Biochemist: The starting design is an 81-residue minibinder against a DUF2147 domain-containing protein from Lichenihabitans.

Target: MNIRKCLVALAAGYLMTLAPAYAAPKSVIGTWLTEDDAGRIRIELCKPGSDTICGFVVWMKSIKDDDGKIRLDEKNPDTKKRSRQLLGHELILSLKPNEDDRYAGKIYDADNGKSYDVTLWAEEPNEVRVKGCFLHYLCGSQTWKRVTDLAPGQLIGATGQPNGPRRDTE

Binder: NNEETFGIVGFTPRLIAEHIRNLPKLLPTPEKAKALADLYVDAVRKFPKRFREIFSEEDLEKVREYFSEEDFEELKRLLRQ

Folding the sequences together gives this model.
Amino acid sequence: MNIRKCLVALAAGYLMTLAPAYAAPKSVIGTWLTEDDAGRIRIELCKPGSDTICGFVVWMKSIKDDDGKIRLDEKNPDTKKRSRQLLGHELILSLKPNEDDRYAGKIYDADNGKSYDVTLWAEEPNEVRVKGCFLHYLCGSQTWKRVTDLAPGQLIGATGQPNGPRRDTE
Amino acid sequence: NNEETFGIVGFTPRLIAEHIRNLPKLLPTPEKAKALADLYVDAVRKFPKRFREIFSEEDLEKVREYFSEEDFEELKRLLRQ
Repeated sequence: MNIRKCLVALAAGYLMTLAPAYAAPKSVIGTWLTEDDAGRIRIELCKPGSDTICGFVVWMKSIKDDDGKIRLDEKNPDTKKRSRQLLGHELILSLKPNEDDRYAGKIYDADNGKSYDVTLWAEEPNEVRVKGCFLHYLCGSQTWKRVTDLAPGQLIGATGQPNGPRRDTE
Repeated sequence: NNEETFGIVGFTPRLIAEHIRNLPKLLPTPEKAKALADLYVDAVRKFPKRFREIFSEEDLEKVREYFSEEDFEELKRLLRQ
């Protein structure tokens, strides 16, 4: 009794292909609600064709302080900037993309007048992570959520226009 | 389970309290120590009740040398009712 053996080389066996990244490109471009609900940040390219991103406060839950006065950038280390309204200021200061699909650079916090080293990236299509450190010692993070509605008093104009936010250098 | 945060990068009162306690291990330069102290004072001003729960005046005394007299007395004032 002769049994013909088909020997199939296992080299044609299981090909475990790592599928290419299937997720649609996640974008940091858009308007984002801060984790504490206190502000909306509009993130855009710093200029047409650039890979760097800039971000601006386009809405605040409270535009007035406890005395009923318009909140100003009064803790800014540049004394010439302290009389500028807090609404419309630039906080994401020309972040550059890196090899991890994240943006890195400086973020300005007007609440204390400090700048932090930051990494910012889209965790999900509707979430941005903001991770930063002060002086390399004190590190924190937030998750911001995409918004597509308009809140009362939200700045809708192009950056640099009267009804838009302002660049830090202007 | 939302924890209150200070600053745009989301420092928590717990994180800040631990950083204050660890100042002796960090050995900051005088310039860095002043910058850190300014941030700590601002954080405690924003959440004084939370800091009283997690950070004592005894904790503050252990790190006195890293603060100016003005910043130290302000932190003491904020940690007291």

How does it sit?

Structural biologist: All structures and mutation effects here are inferred from computation rather than measured. A binder loop carrying Ile8, Val9 and Phe11 lies against the target's strands, making backbone hydrogen bonds to Asp109, Ser141 and Gln142. Two binder helices cover the target's Phe134, Leu135, Tyr137 and Leu138.

Biochemist: Does L26M with K32R disrupt association?

Structural biologist: No, predicted association is about the same, so neither is kept. Binder Met26 rests on target Tyr137 as leucine did, while Arg32 trades lysine's packing against target Leu135 and Tyr137 for a hydrogen bond to Tyr137.

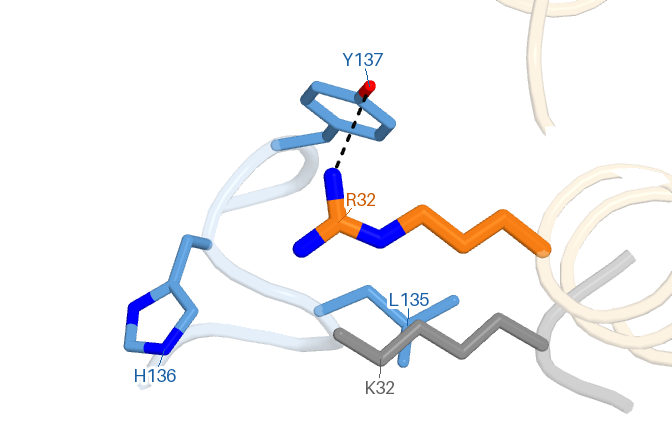
K32R, with the old side chain gray, the new one orange, and target Leu135, His136 and Tyr137 blue. In every panel, a dashed line is a polar contact in that particular model; the discussion ignores those that don't recur across predictions.

Biochemist: Does the F6R, L36A mutant hold on more tightly?

Structural biologist: Seemingly not; its predicted grip loosens greatly, leaving no reliable placement. Binder Phe6 only grazed target Asn112, whereas Leu36 nestled against Phe134, Leu135 and Tyr137. Losing that hydrophobic cover is plausibly costly, though arginine may contribute.

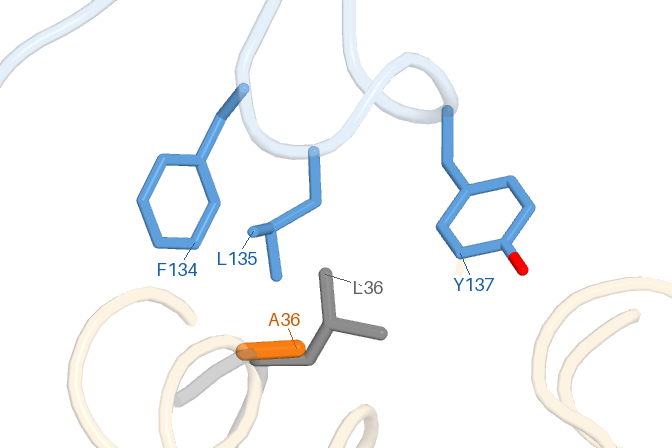
L36A overlaid on the earlier pose, beside target Phe134, Leu135 and Tyr137.

Biochemist: If we swap in L39M, does the binder hold on differently?

Structural biologist: Not really; modelled binding is similar, and leucine stays. The flexible methionine retains target Phe134 and exchanges Leu138 for Asn112, Lys114 and Tyr116. Touching more residues need not help.

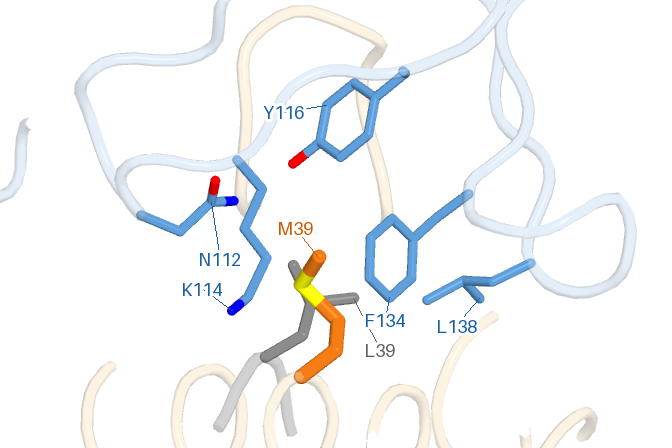
L39M among target Asn112, Lys114, Tyr116, Phe134 and Leu138.

Biochemist: Is F11T deleterious to binding?

Structural biologist: Yes, it is predicted to be, and the pose becomes uncertain. Binder Phe11 lay against target Tyr116, Leu138, Cys139 and Gly140, a patch that small, polar threonine probably covers poorly.

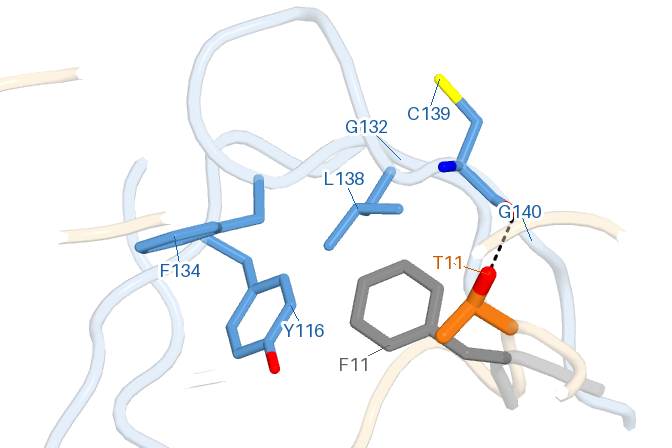
F11T near target Tyr116, Leu138, Cys139 and Gly140.

Biochemist: How does I8V with L36W alter the interaction?

Structural biologist: Its computed strength is essentially unaltered, so the starting design stands. The shorter Val8 keeps its backbone hydrogen bonds but loses target Leu91, Tyr116 and Trp144. Binder Trp36 leaves target Tyr137 and reaches Lys114 and Tyr116. Neighbouring contacts shift too, so gains may offset losses.

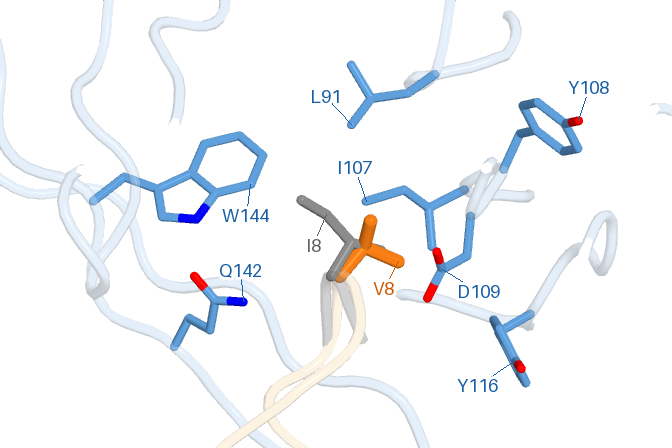
I8V with target Leu91, Ile107, Asp109, Tyr116 and Trp144.

Biochemist: Choose a label for H19S with F47Y: beneficial, detrimental or neutral.

Structural biologist: Beneficial in the prediction, making this the best design so far. Binder His19 touched target Tyr137 and Leu138 and hydrogen-bonded to the Tyr137 backbone; serine only brushes them. Binder Leu15 also eases off Leu138, and position 47 has no lasting contact either way. The contacts don't explain the gain.

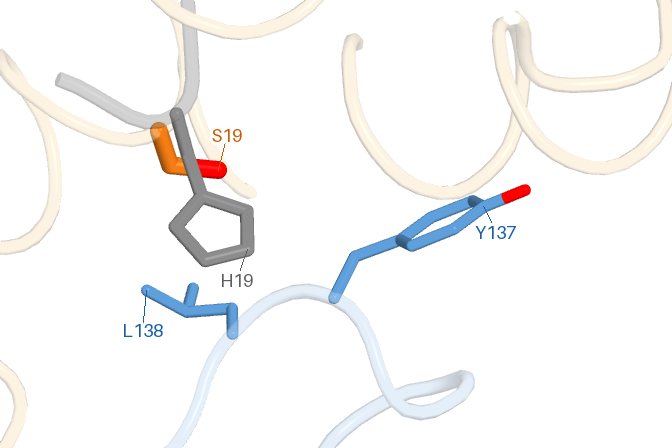
H19S beside target Tyr137 and Leu138.

Biochemist: Does adding L15A disrupt association?

Structural biologist: No, predicted association is promoted, and alanine is carried forward. Leu15, in the binder's first helix, was only skimming target Leu138 and Cys139, and alanine skims Leu138. Alanine suits helices, but the contacts offer no clear explanation.

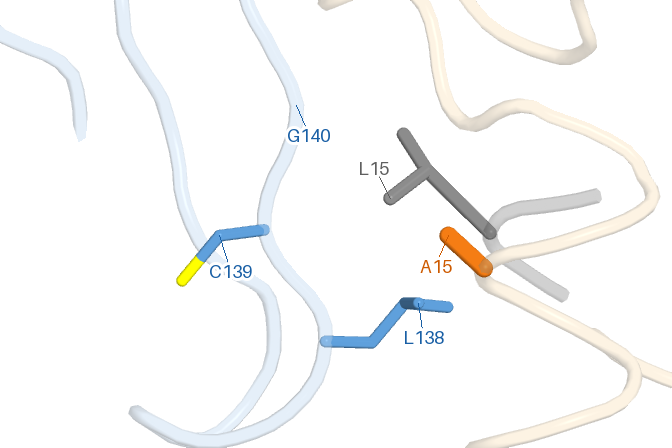
L15A near target Leu138, Cys139 and Gly140.

Biochemist: Does the I8L, F11Y mutant hold on more tightly?

Structural biologist: Seemingly not; its modelled grip is far looser than that of the best design so far. Binder Leu8 loses target Tyr116 while keeping its backbone hydrogen bonds, and Tyr11 retains phenylalanine's partners. Either altered branching or the added hydroxyl could be responsible.

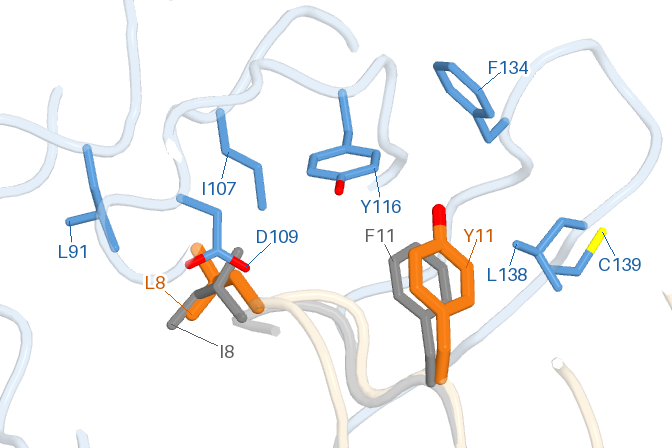
I8L and F11Y with target Leu91, Ile107, Tyr116 and Leu138.

Biochemist: If we swap in V9E with F11Y, does the hold change?

Structural biologist: Yes, the binder is predicted to lose much of its hold, with no dependable pose. Its Val9 sat against target Tyr116 and Gly132, pairing backbones with Ser141. Burying a charge there would probably be costly, but glutamate's effect can't be separated from tyrosine's.

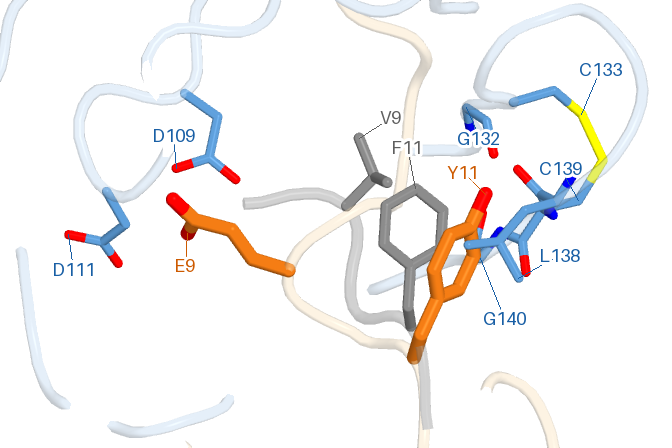
V9E and F11Y overlaid on the earlier pose, near target Asp109, Gly132, Leu138 and Cys139.

Biochemist: Is F11H deleterious?

Structural biologist: Yes, severely, by the prediction. Histidine still meets target Tyr116, Leu138 and Cys139 and adds a hydrogen bond to the Cys139 backbone, but loses Gly140. That bond apparently cannot repay placing a polar ring on a greasy patch.

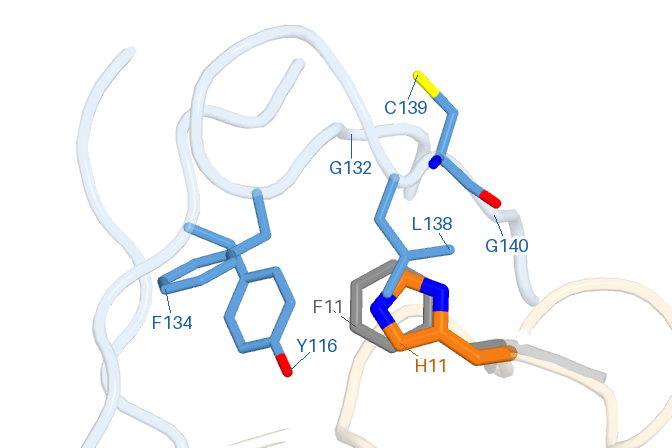
F11H beside target Tyr116, Leu138, Cys139 and Gly140.

Biochemist: How does V9A with L36Y alter the interaction?

Structural biologist: The computed interaction is greatly diminished. Binder Ala9 keeps valine's partners with less bulk, while Tyr36 exchanges target Tyr137 for Lys114. Binder Phe11 gains target Phe134, but the binder's Ala35 and Leu39 lose Phe134 and Leu138, respectively. Thinner loop packing or a disturbed helix could each explain it.

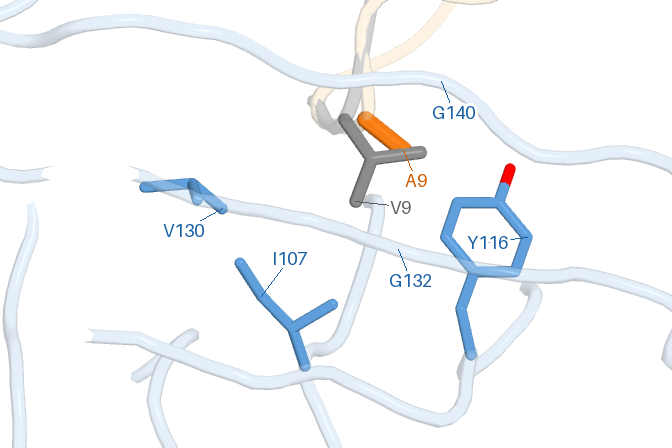
V9A among target Ile107, Tyr116, Val130 and Gly132.

Biochemist: Is S19H with L26Y beneficial, detrimental or neutral?

Structural biologist: Strongly detrimental to predicted binding. The binder's restored His19 reaches target Leu138 but lacks the backbone hydrogen bond that Ser19 now makes to Tyr137. Binder Tyr26 leans on Tyr137 as leucine did. Neither mutation can be blamed individually.

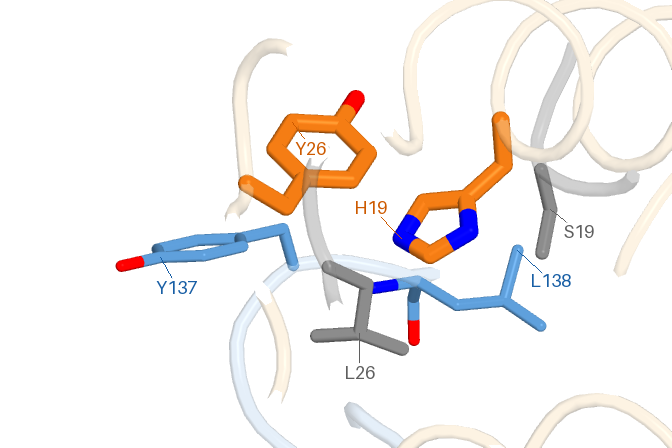
S19H and L26Y beside target Tyr137 and Leu138.

Biochemist: Does F11Y alone disrupt association?

Structural biologist: Yes, modelled association is badly disrupted. The ring keeps the same partners, while binder Leu39 shifts from target Leu138 to Lys114. The hydroxyl seems poorly tolerated, consistent with threonine and histidine here, and could account for both earlier double mutants containing F11Y.

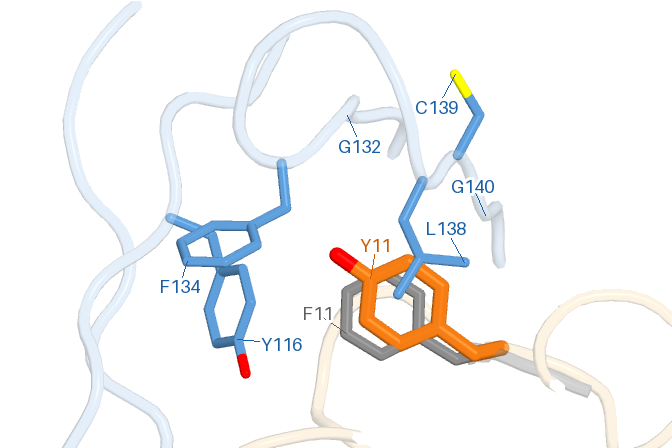
F11Y with target Tyr116, Phe134, Leu138 and Cys139.

Biochemist: Does the F11L, K46Y mutant hold on more tightly?

Structural biologist: Seemingly yes; predicted binding improves, and both mutations join the best design so far. Binder Leu11 keeps target Tyr116, Leu138 and Cys139 without Gly140, while position 46 makes no persistent contact before or after. Binder Ile8 loses target Tyr116, but the binder's Gly7 backbone now bonds to Gln142, its Leu39 reaches Asn112, and its Tyr40 meets Leu138. A smaller hydrophobic residue may let its neighbours settle closer.

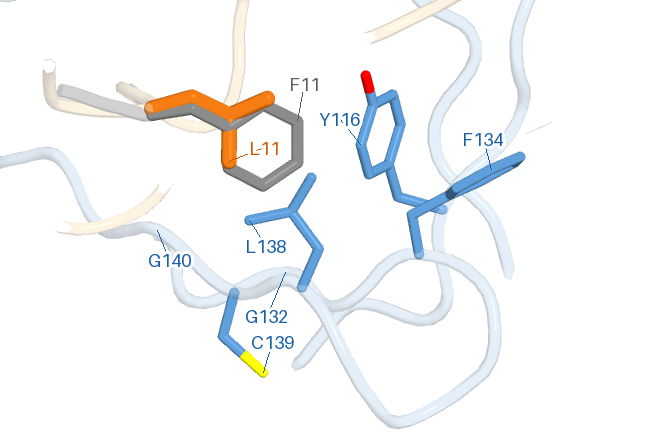
F11L beside target Tyr116, Leu138, Cys139 and Gly140.

Biochemist: If we swap back with L11F, keeping Tyr46, does the hold change?

Structural biologist: Yes, the expected hold weakens sharply. Phenylalanine regains target Gly140, but binder Phe6 and Leu39 lose target Asn112, and binder Tyr40 loses Leu138. This isolates position 11: in this background, leucine is preferred.

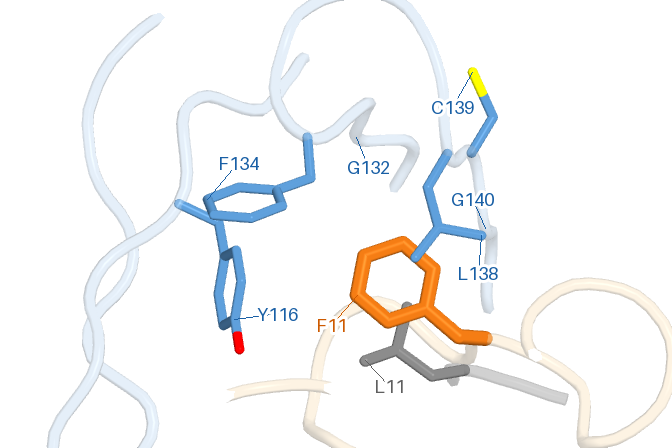
L11F near target Tyr116, Leu138, Cys139 and Gly140.

Biochemist: Is G10H deleterious?

Structural biologist: Yes, strongly so in the prediction. Binder Gly10 hardly met the target; histidine contacts its Glu35 and hydrogen-bonds to Gln142. Despite other gains, including a salt bridge from binder Asp42 to target Lys114, the recently acquired contacts of binder Gly7, Leu39 and Tyr40 disappear. The loop may need glycine's small size or backbone freedom.

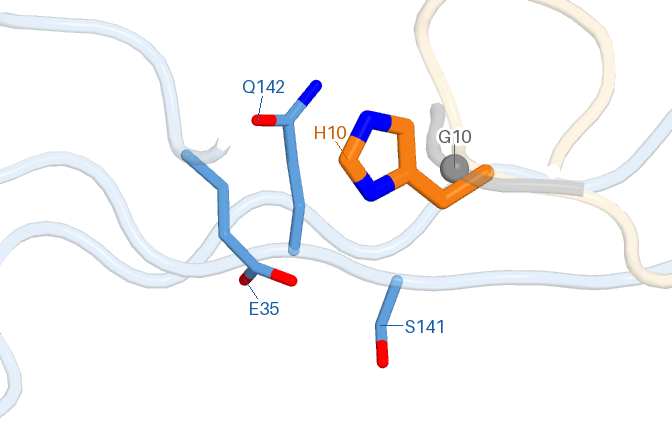
G10H with target Glu35, Ser141 and Gln142.

Biochemist: Which design is best overall?

Structural biologist: The one carrying F11L, L15A, H19S, K46Y and F47Y, which has a confidently modelled interface and is predicted to bind far better than the start.

Its sequence: NNEETFGIVGLTPRAIAESIRNLPKLLPTPEKAKALADLYVDAVRYYPKRFREIFSEEDLEKVREYFSEEDFEELKRLLRQ

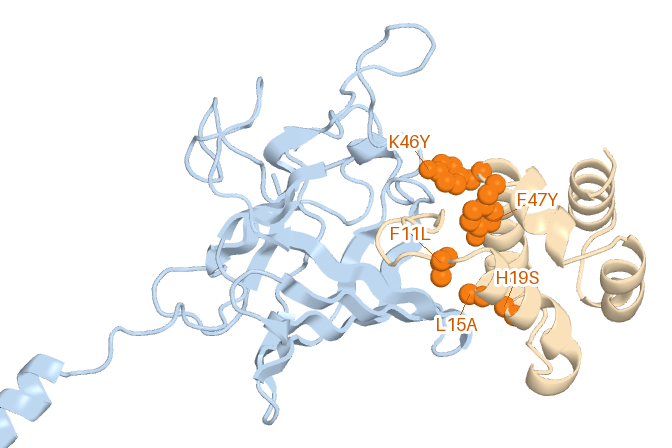
The final complex, with the target pale blue, the binder pale orange, and side chains that differ from the start as orange spheres.

Biochemist: So what does this target want from a binder?

Structural biologist: The predictions favor a loop that hydrogen-bonds through its backbone to target Asp109, Ser141 and Gln142 while presenting aliphatic side chains. Binder Ile8 covers target Leu91, Ile107 and Trp144; Val9 covers Tyr116 and Gly132; and Leu11 covers Tyr116, Leu138 and Cys139.

From the binder's helices, hydrophobic Ile16, Leu26, Ala35, Leu36, Leu39 and Tyr40 surround the target's Phe134, Leu135, Tyr137 and Leu138, while binder Asp42 pairs with target Lys75. Small residues are favored at binder position 15 and possibly 19, and the tyrosines at 46 and 47 have no separately established benefit.

In the binder, the predictions argue against polar groups at 11, even one offering a hydrogen bond, and against histidine in place of Gly10. Less certainly, since those mutations came paired, they discourage charging or shrinking Val9 and trimming Leu36 to alanine.